The target was bacterial phosphoribosyl-AMP cyclohydrolase.

Target sequence: MDEAVLQGVKFGADGLVCAVAQDWQSGRVLMVAWMNAEALAQTAATGYAHYYSRSRQKQWMKGESSGHTQKVHELRLDCDGDAVVMRIEQNGGIACHTGRESCFYKVWRDGVWQTADAVIKDEAEIYGGADRR

Starting minibinder sequence: SRLFLIRIFDRYVKRMLKVLAEYGFKDSQALYATMAEMKKLVNKAAETGDVEGFKKEAKAVMDDYIEKVKRSR

The predicted pose of the binder on its target:
């Protein structure tokens, strides 16, 4: 495990740090998730994004089931050490399990949250009935 | 030559994912460990320039991974 990447990182009381994934070319924010120390170390060591699922209490590599991996081109730590930002190359161009490019597909407009982004590939095509991880 | 080795690592990752999907393996620890090991081999080859040694070692790593995944079914 490459422990050097952990220096200066302030994990929360739950052992997690916020991780933001941006598209490496457009800069669009694709998703926000969480990393424990092991997920962050694996991300640095392999160059592929690993996250921690609070609901499953388990680390995973994004796209391990679907093949929709996230190759990391750049990893940055914020000034307080409590968030990381990644510039990632999203295999397949679909970061969200809903089949959209980004999980941030709802916009606040006219007093309601409105769906603003199209489904590019439906959930069955992405996973074929397998685990969404 | 470093770009070539980076592309080679990515190809091995794709192959590892295919093997996992083929055998229905639900525990991904073998995948994560093998990815880390393969990345070390790529880094070693980039430092030494020994591409043929890399290919030999990478084959051994992949053969071991495939056997582990098959046995975990």
């Amino acid at each position: 495990m490459d422990e050097a990447v952990l220096q200066g990182v302030k994990f929360g009381a739950d052992g997690l740090v916020c991780a933001v994934a941006q598209d490496w070319q457009s800069g669009r924010v694709l998703m926000v998730a969480w990393m424990n120390a092991e997920a962050l170390a694996q991300t640095a060591a392999t160059g592929y994004a690993h996250y921690y699922s609070r609901s499953r209490q388990k680390q995973w590599m994004k796209g391990e089931s679907s093949g929709h991996t996230q190759k990391v081109h750049e990893l940055r730590l914020d000034c307080d050490g409590d968030a990381v930002v990644m510039r990632i190359e999203q295999n397949g161009g679909i970061a969200c399990h809903t089949g959209r490019e980004s999980c941030f597909y709802k916009v606040w407009r006219d007093g309601v949250w409105q769906t603003a982004d199209a489904v590019i590939k439906d959930e069955a095509e992405i996973y074929g009935g397998a685990d969404r991880r | 030559s470093r770009l070539f080795l980076i592309r080679i690592f990515d190809r091995y990752v794709k192959r590892m994912l295919k093997v996992l999907a083929e055998y229905g393996f639900k525990d991904s620890q073998a995948l994560y460990a093998t990815m880390a090991e393969m990345k070390k081999l790529v880094n070693k080859a980039a430092e030494t320039g020994d591409v043929e040694g890399f290919k030999k070692e990478a084959k051994a790593v992949m053969d071991d991974y495939i056997e582990k995944v098959k046995r975990s079914r």

Nothing was measured at the bench; all structures and effects on binding were computed predictions.

The swap p.Ser28Arg appeared highly beneficial to predicted binding. With serine at this helix 2 position, the starting binder had no reliable placement on the target. Arginine formed a salt bridge with target Glu64 and a hydrogen bond to the backbone of target Gln59, which probably outweighed its closeness to the positive target Lys58. This variant became the template, the design on which further swaps were made.

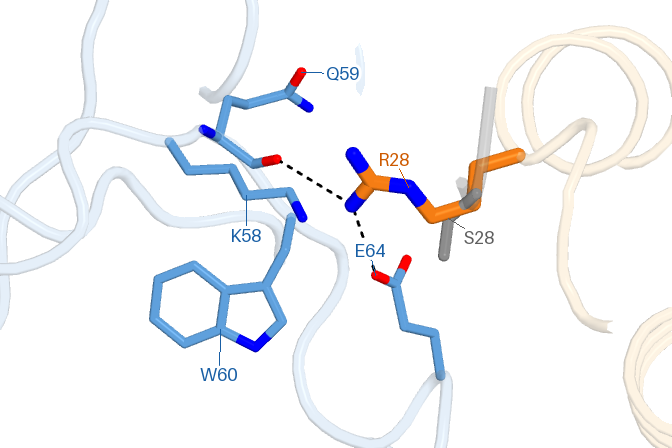
The p.Ser28Arg site with target Lys58, Gln59, Trp60 and Glu64, showing the old side chain in gray, the new one in orange and target residues in blue. Dashes in these pictures mark polar contacts in a single prediction; the text counts only contacts that most of the models share.

The p.Tyr32Leu variant was expected to bind far less tightly than the template. Binder Tyr32, on helix 2, had rested against target Gln42, His50 and Met61 while hydrogen-bonding to target Glu64 and the Met61 backbone. Leucine has neither the ring nor the hydroxyl, which may explain why no dependable pose remained. Tyrosine stayed.

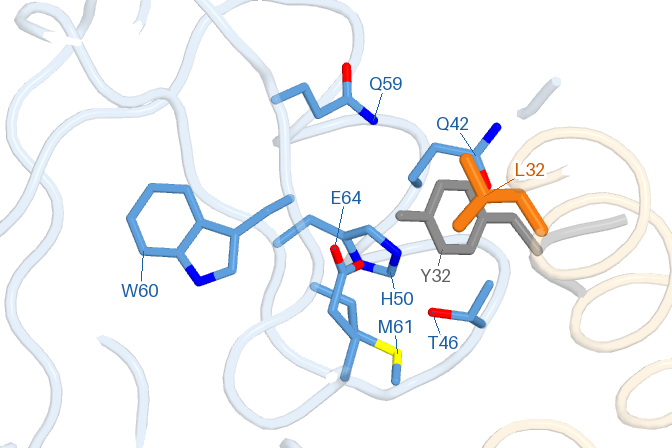
The p.Tyr32Leu site with target Gln42, His50, Met61 and Glu64.

The variant combining p.Tyr32Thr and p.Lys39Leu was predicted to associate with the target much less readily than the template did. It could not be placed with confidence. Threonine was probably too short to replace tyrosine, and the helix 2 lysine that had lain against target Thr46 and Gly47 was also gone. The two effects could not be separated, and neither swap was kept.

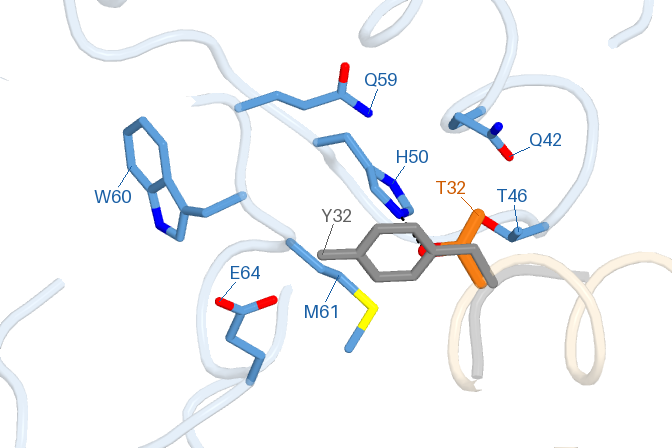
The p.Tyr32Thr site with target Gln42, His50, Met61 and Glu64.

Checked in silico, p.Asp10Glu looked like a wash. On helix 1, binder Asp10 had hydrogen-bonded to target Tyr48 and made a salt bridge with target Lys71. The longer glutamate instead sat near the like charge of target Glu89. Binder Arg7 gained a salt bridge to that residue, while binder Arg28 lost its backbone bond to target Gln59. Gains and losses seemed to cancel, and the template stood.

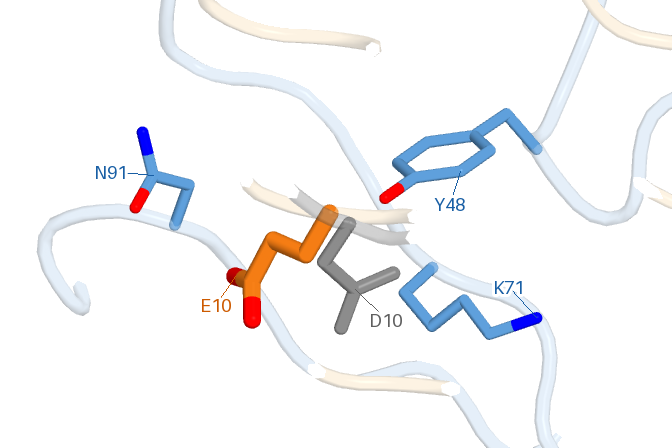
The p.Asp10Glu site with target Tyr48, Lys71 and Asn91.

The call for p.Phe9Gln was that predicted binding went up. On helix 1, phenylalanine's packing against target Tyr48 gave way to a hydrogen bond from glutamine to target Lys71, and binder Ile6 also settled against that lysine. These gains apparently outweighed the loss of binder Asp10's contacts with the same lysine and of binder Arg28's bond to target Gln59. The swap joined the template.

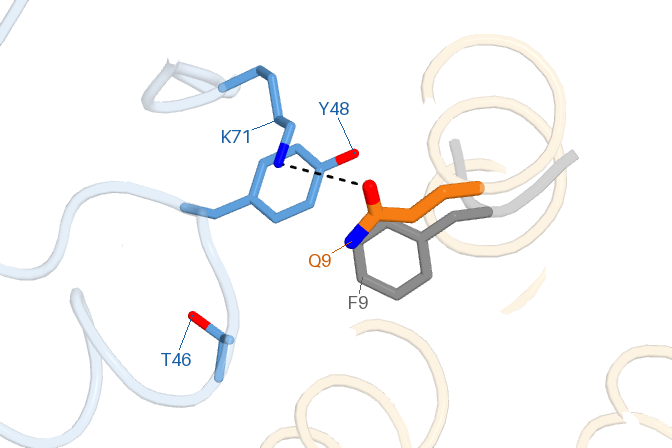
The p.Phe9Gln site with target Thr46, Tyr48 and Lys71.

In the model, p.Val13Leu appeared detrimental to binding. Valine on helix 1 had leaned on target Tyr48, and leucine kept that contact while also reaching target Thr69. The contacts did not explain the decline. Valine was retained.

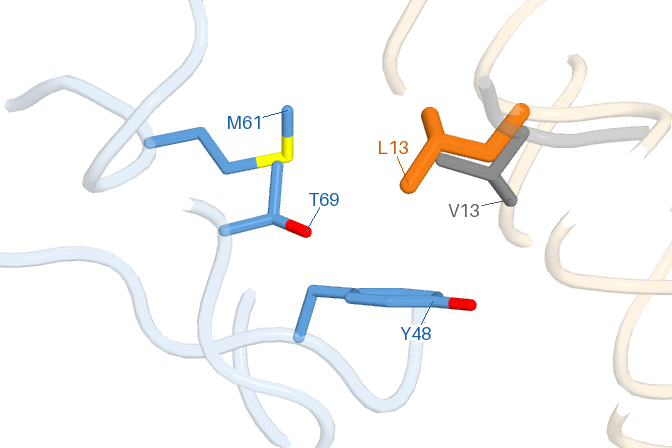
The p.Val13Leu site with target Tyr48, Met61 and Thr69.

The variant with p.Leu3Phe and p.Tyr32Lys was expected to bind much more weakly than the template. No convincing pose emerged. Binder Leu3, early in helix 1, had only grazed target Trp24, whereas binder Tyr32 had supplied both packing and hydrogen bonds. Losing tyrosine was the likelier cause, given the leucine result at position 32, but the pairing left this unproven. Both swaps were dropped.

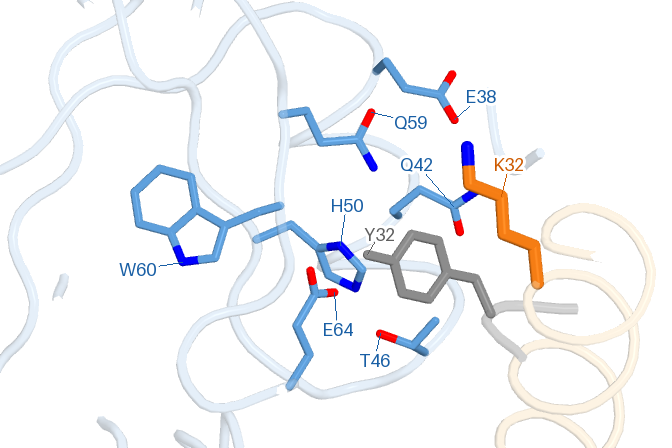
The p.Tyr32Lys swap laid onto the template's pose, near target Gln42, His50 and Glu64.

The p.Arg28Asp variant was modelled as associating far less readily than the template. Arginine's salt bridge to target Glu64 was gone, and the binder found no settled position. An acid facing that glutamate plausibly turned attraction into repulsion. The template kept arginine.

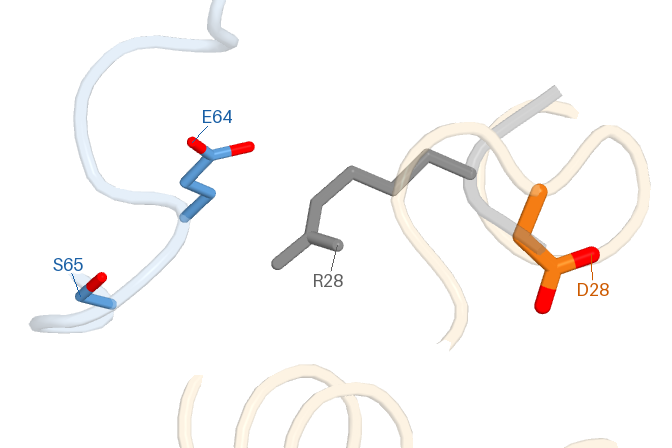
The p.Arg28Asp site with target Glu64 and Ser65.

On computation, p.Asp10Leu looked like a severe downgrade. Aspartate had hydrogen-bonded to target Tyr48, and with leucine the binder's placement became uncertain. Since glutamate had been tolerated without that bond, the trouble may have been a greasy side chain in a polar setting. Aspartate stayed.

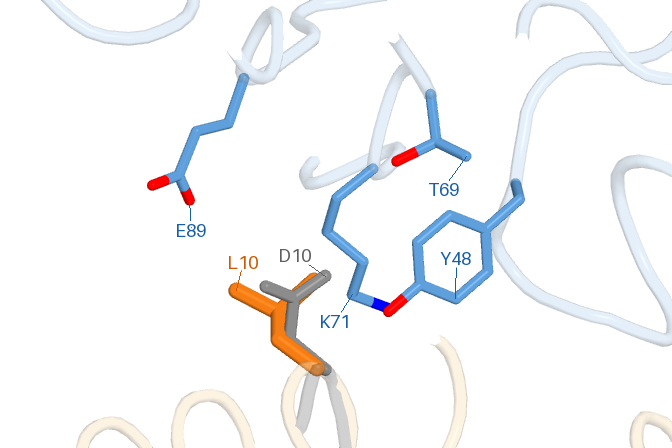
The p.Asp10Leu swap laid onto the template's pose, near target Tyr48, Thr69, Lys71 and Glu89.

For p.Met35Phe, the call was that predicted binding fell sharply. Methionine on helix 2 had nestled among target Thr46, Tyr48 and Met61, but phenylalanine yielded no trustworthy pose. A rigid ring probably could not fit where the flexible chain had, and the swap was discarded.

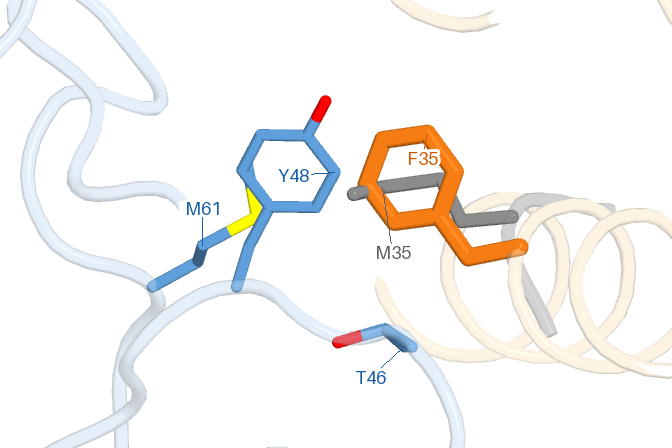
The p.Met35Phe swap laid onto the template's pose, near target Thr46, Tyr48 and Met61.

The swap p.Leu3Ala appeared harmful to modelled binding. Leucine had only brushed target Trp24, and alanine made no lasting contact with the target. Even that light hydrophobic touch may have been useful, and leucine remained.

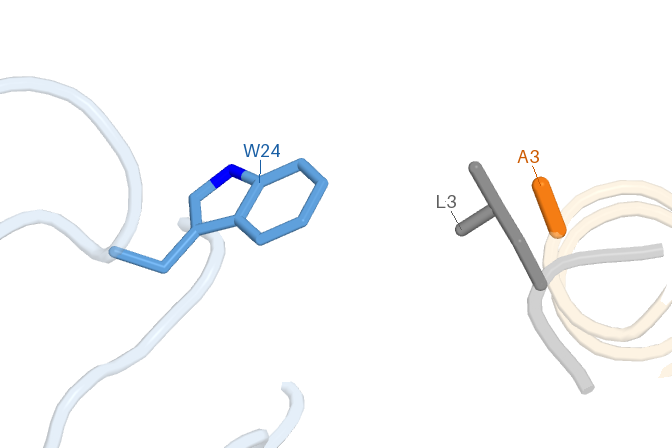
The p.Leu3Ala site with target Trp24.

The p.Lys14Gln variant was expected to bind more tightly than the template. Lysine on helix 1 had scarcely reached target Asn91. Glutamine hydrogen-bonded to target Thr69 and the backbone of target Gly67, suggesting that an amide, able to both donate and accept, suited this loop. Binder Gln9 lost its bond to target Lys71, but the variant became the template.

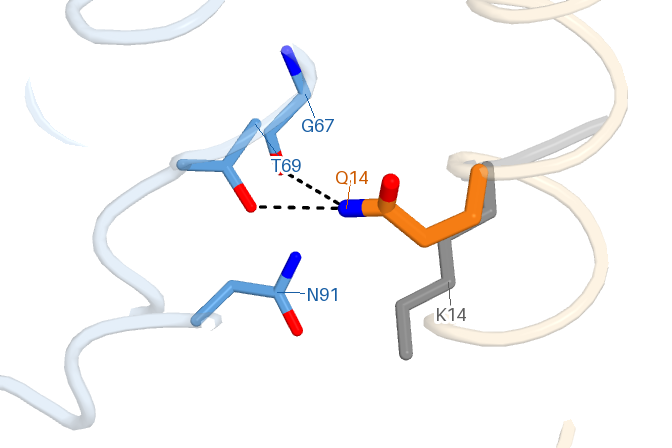
The p.Lys14Gln site with target Gly67, Thr69 and Asn91.

With p.Gln9Lys and p.Ala36Leu together, the binder was predicted to associate far less readily than the template. Binder Gln9 had lain against target Tyr48, and binder Ala36, on helix 2, against target Ala45. The variant had no well-defined pose. Repulsion from target Lys71 or crowding at target Ala45 could each have contributed, and neither swap was carried forward.

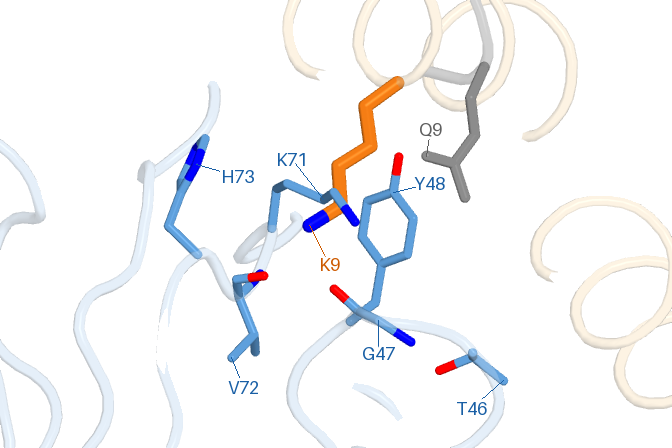
The p.Gln9Lys swap laid onto the template's pose, near target Tyr48, Lys71 and His73.

Checked in silico, p.Lys39Gln looked like an upgrade. Lysine had hydrogen-bonded to the backbone of target Ala44 and touched target Thr46 and Gly47. Glutamine packed against target Ala45 and Thr46 and hydrogen-bonded to target Lys71, which also regained its bond with binder Gln9. A neutral amide was probably a better neighbour for that lysine than another positive charge. The swap was adopted.

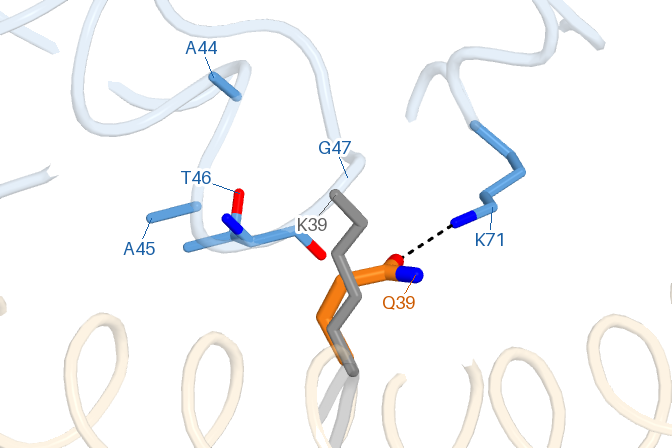
The p.Lys39Gln site with target Ala44, Ala45, Thr46, Gly47 and Lys71.

The call for p.Asp10Pro was that computed binding went far down. Aspartate had hydrogen-bonded to target Tyr48 and Asn91, whereas proline only skimmed the tyrosine. The pose shifted, separating binder Leu3, Ile6 and Arg7 from target Trp24, Lys71 and Glu89, respectively. Proline lacks a backbone amide hydrogen and may have distorted helix 1. The template was unchanged.

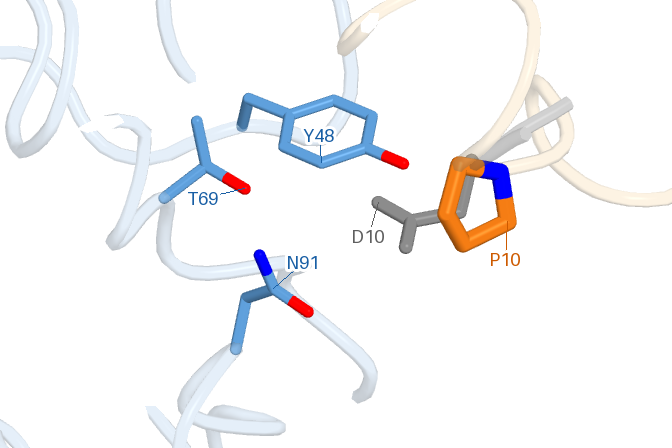
The p.Asp10Pro site with target Tyr48, Thr69 and Asn91.

The swap p.Arg28Gly appeared detrimental to predicted binding. Arginine had packed and formed a salt bridge with target Glu64, despite nearby target Lys58 and Arg133. Glycine held no consistent contact, and binder Leu17 lost its packing with target Met61. Lost contacts and a more flexible helix were both plausible causes, and the swap was set aside.

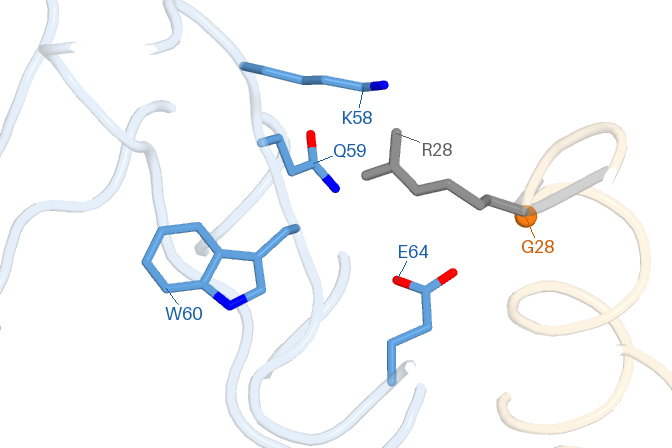
The p.Arg28Gly site with target Lys58, Gln59, Trp60 and Glu64.

The variant pairing p.Leu20Lys with p.Arg28Ser was expected to bind more tightly than the template. On helix 1, leucine had made no steady target contact, while lysine formed a salt bridge with target Glu64. Serine hydrogen-bonded to the same glutamate without arginine's positive charge near target Lys58 and Arg133, and binder Leu31 and Tyr32 gained packing against the glutamate too. Relocating the charge may have helped, though neither swap could be credited alone. Both entered the template.

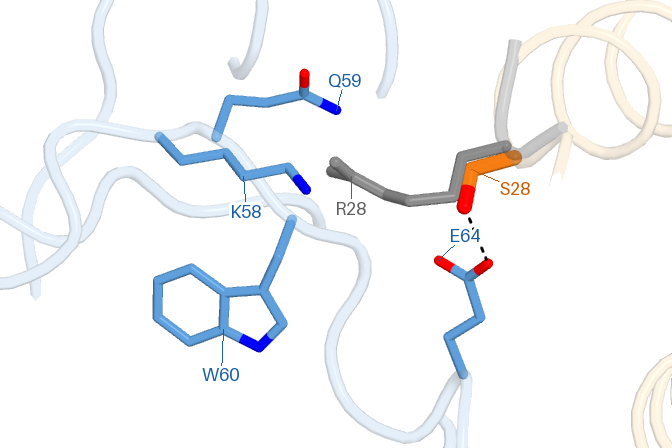
The p.Arg28Ser site with target Lys58, Gln59, Trp60 and Glu64.

The p.Ser28Phe variant was predicted to associate about as readily as the template. Serine's hydrogen bond to target Glu64 was replaced by ring packing, while that glutamate lost its salt bridge with binder Lys20 and its packing with binder Leu31 and Tyr32. The new contact may have offset those losses. Serine was kept.

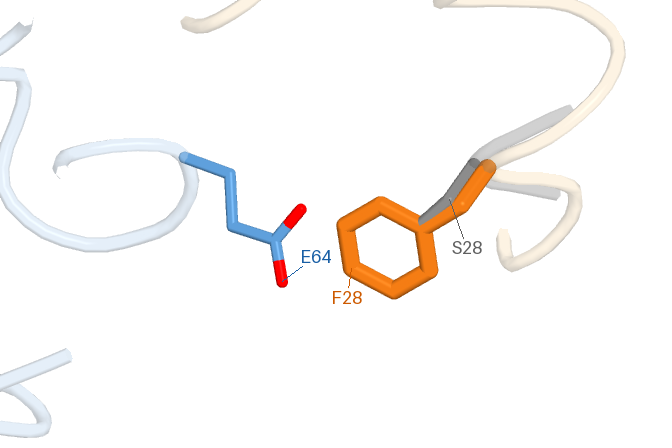
The p.Ser28Phe site with target Glu64.

The best design overall carried p.Phe9Gln, p.Lys14Gln, p.Leu20Lys and p.Lys39Gln, with position 28 back at its starting serine. It had a confidently modelled interface and was predicted to bind far better than the start.

Final sequence: SRLFLIRIQDRYVQRMLKVKAEYGFKDSQALYATMAEMQKLVNKAAETGDVEGFKKEAKAVMDDYIEKVKRSR

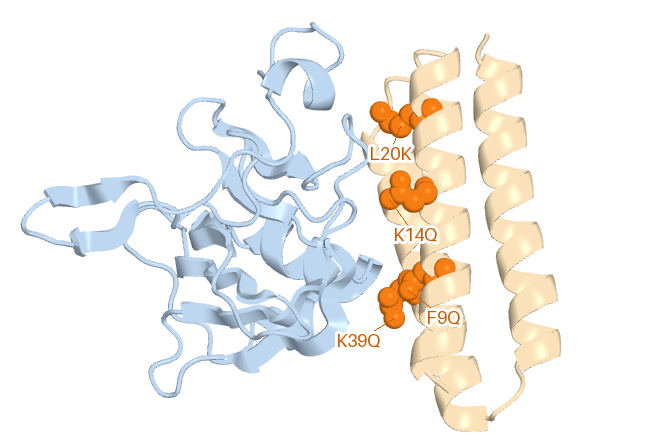
The whole final complex, with the target in pale blue, the binder in pale orange and side chains that differ from the start as orange spheres.

Taken together, the predictions favored a binder whose helix 2 carried Tyr32, for ring packing and hydrogen bonds around target His50, Met61 and Glu64, and a flexible Met35 against target Thr46, Tyr48 and Met61. On helix 1 they favored Leu3 beside target Trp24, a compact Val13 on target Tyr48 and an acidic residue at position 10. Neutral amides suited binder positions 9 and 39, facing target Lys71, and position 14, facing target Gly67 and Thr69. Target Glu64 was well served by binder Lys20 together with Ser28, although Phe28 did about as well without the salt bridge.

The predictions disfavored replacing binder Tyr32, and placing aspartate or glycine at position 28, leucine or proline at 10, alanine at 3, leucine at 13 or phenylalanine at 35. Lysine at 9 and leucine at 36 were disfavored as a pair, with their separate effects unknown.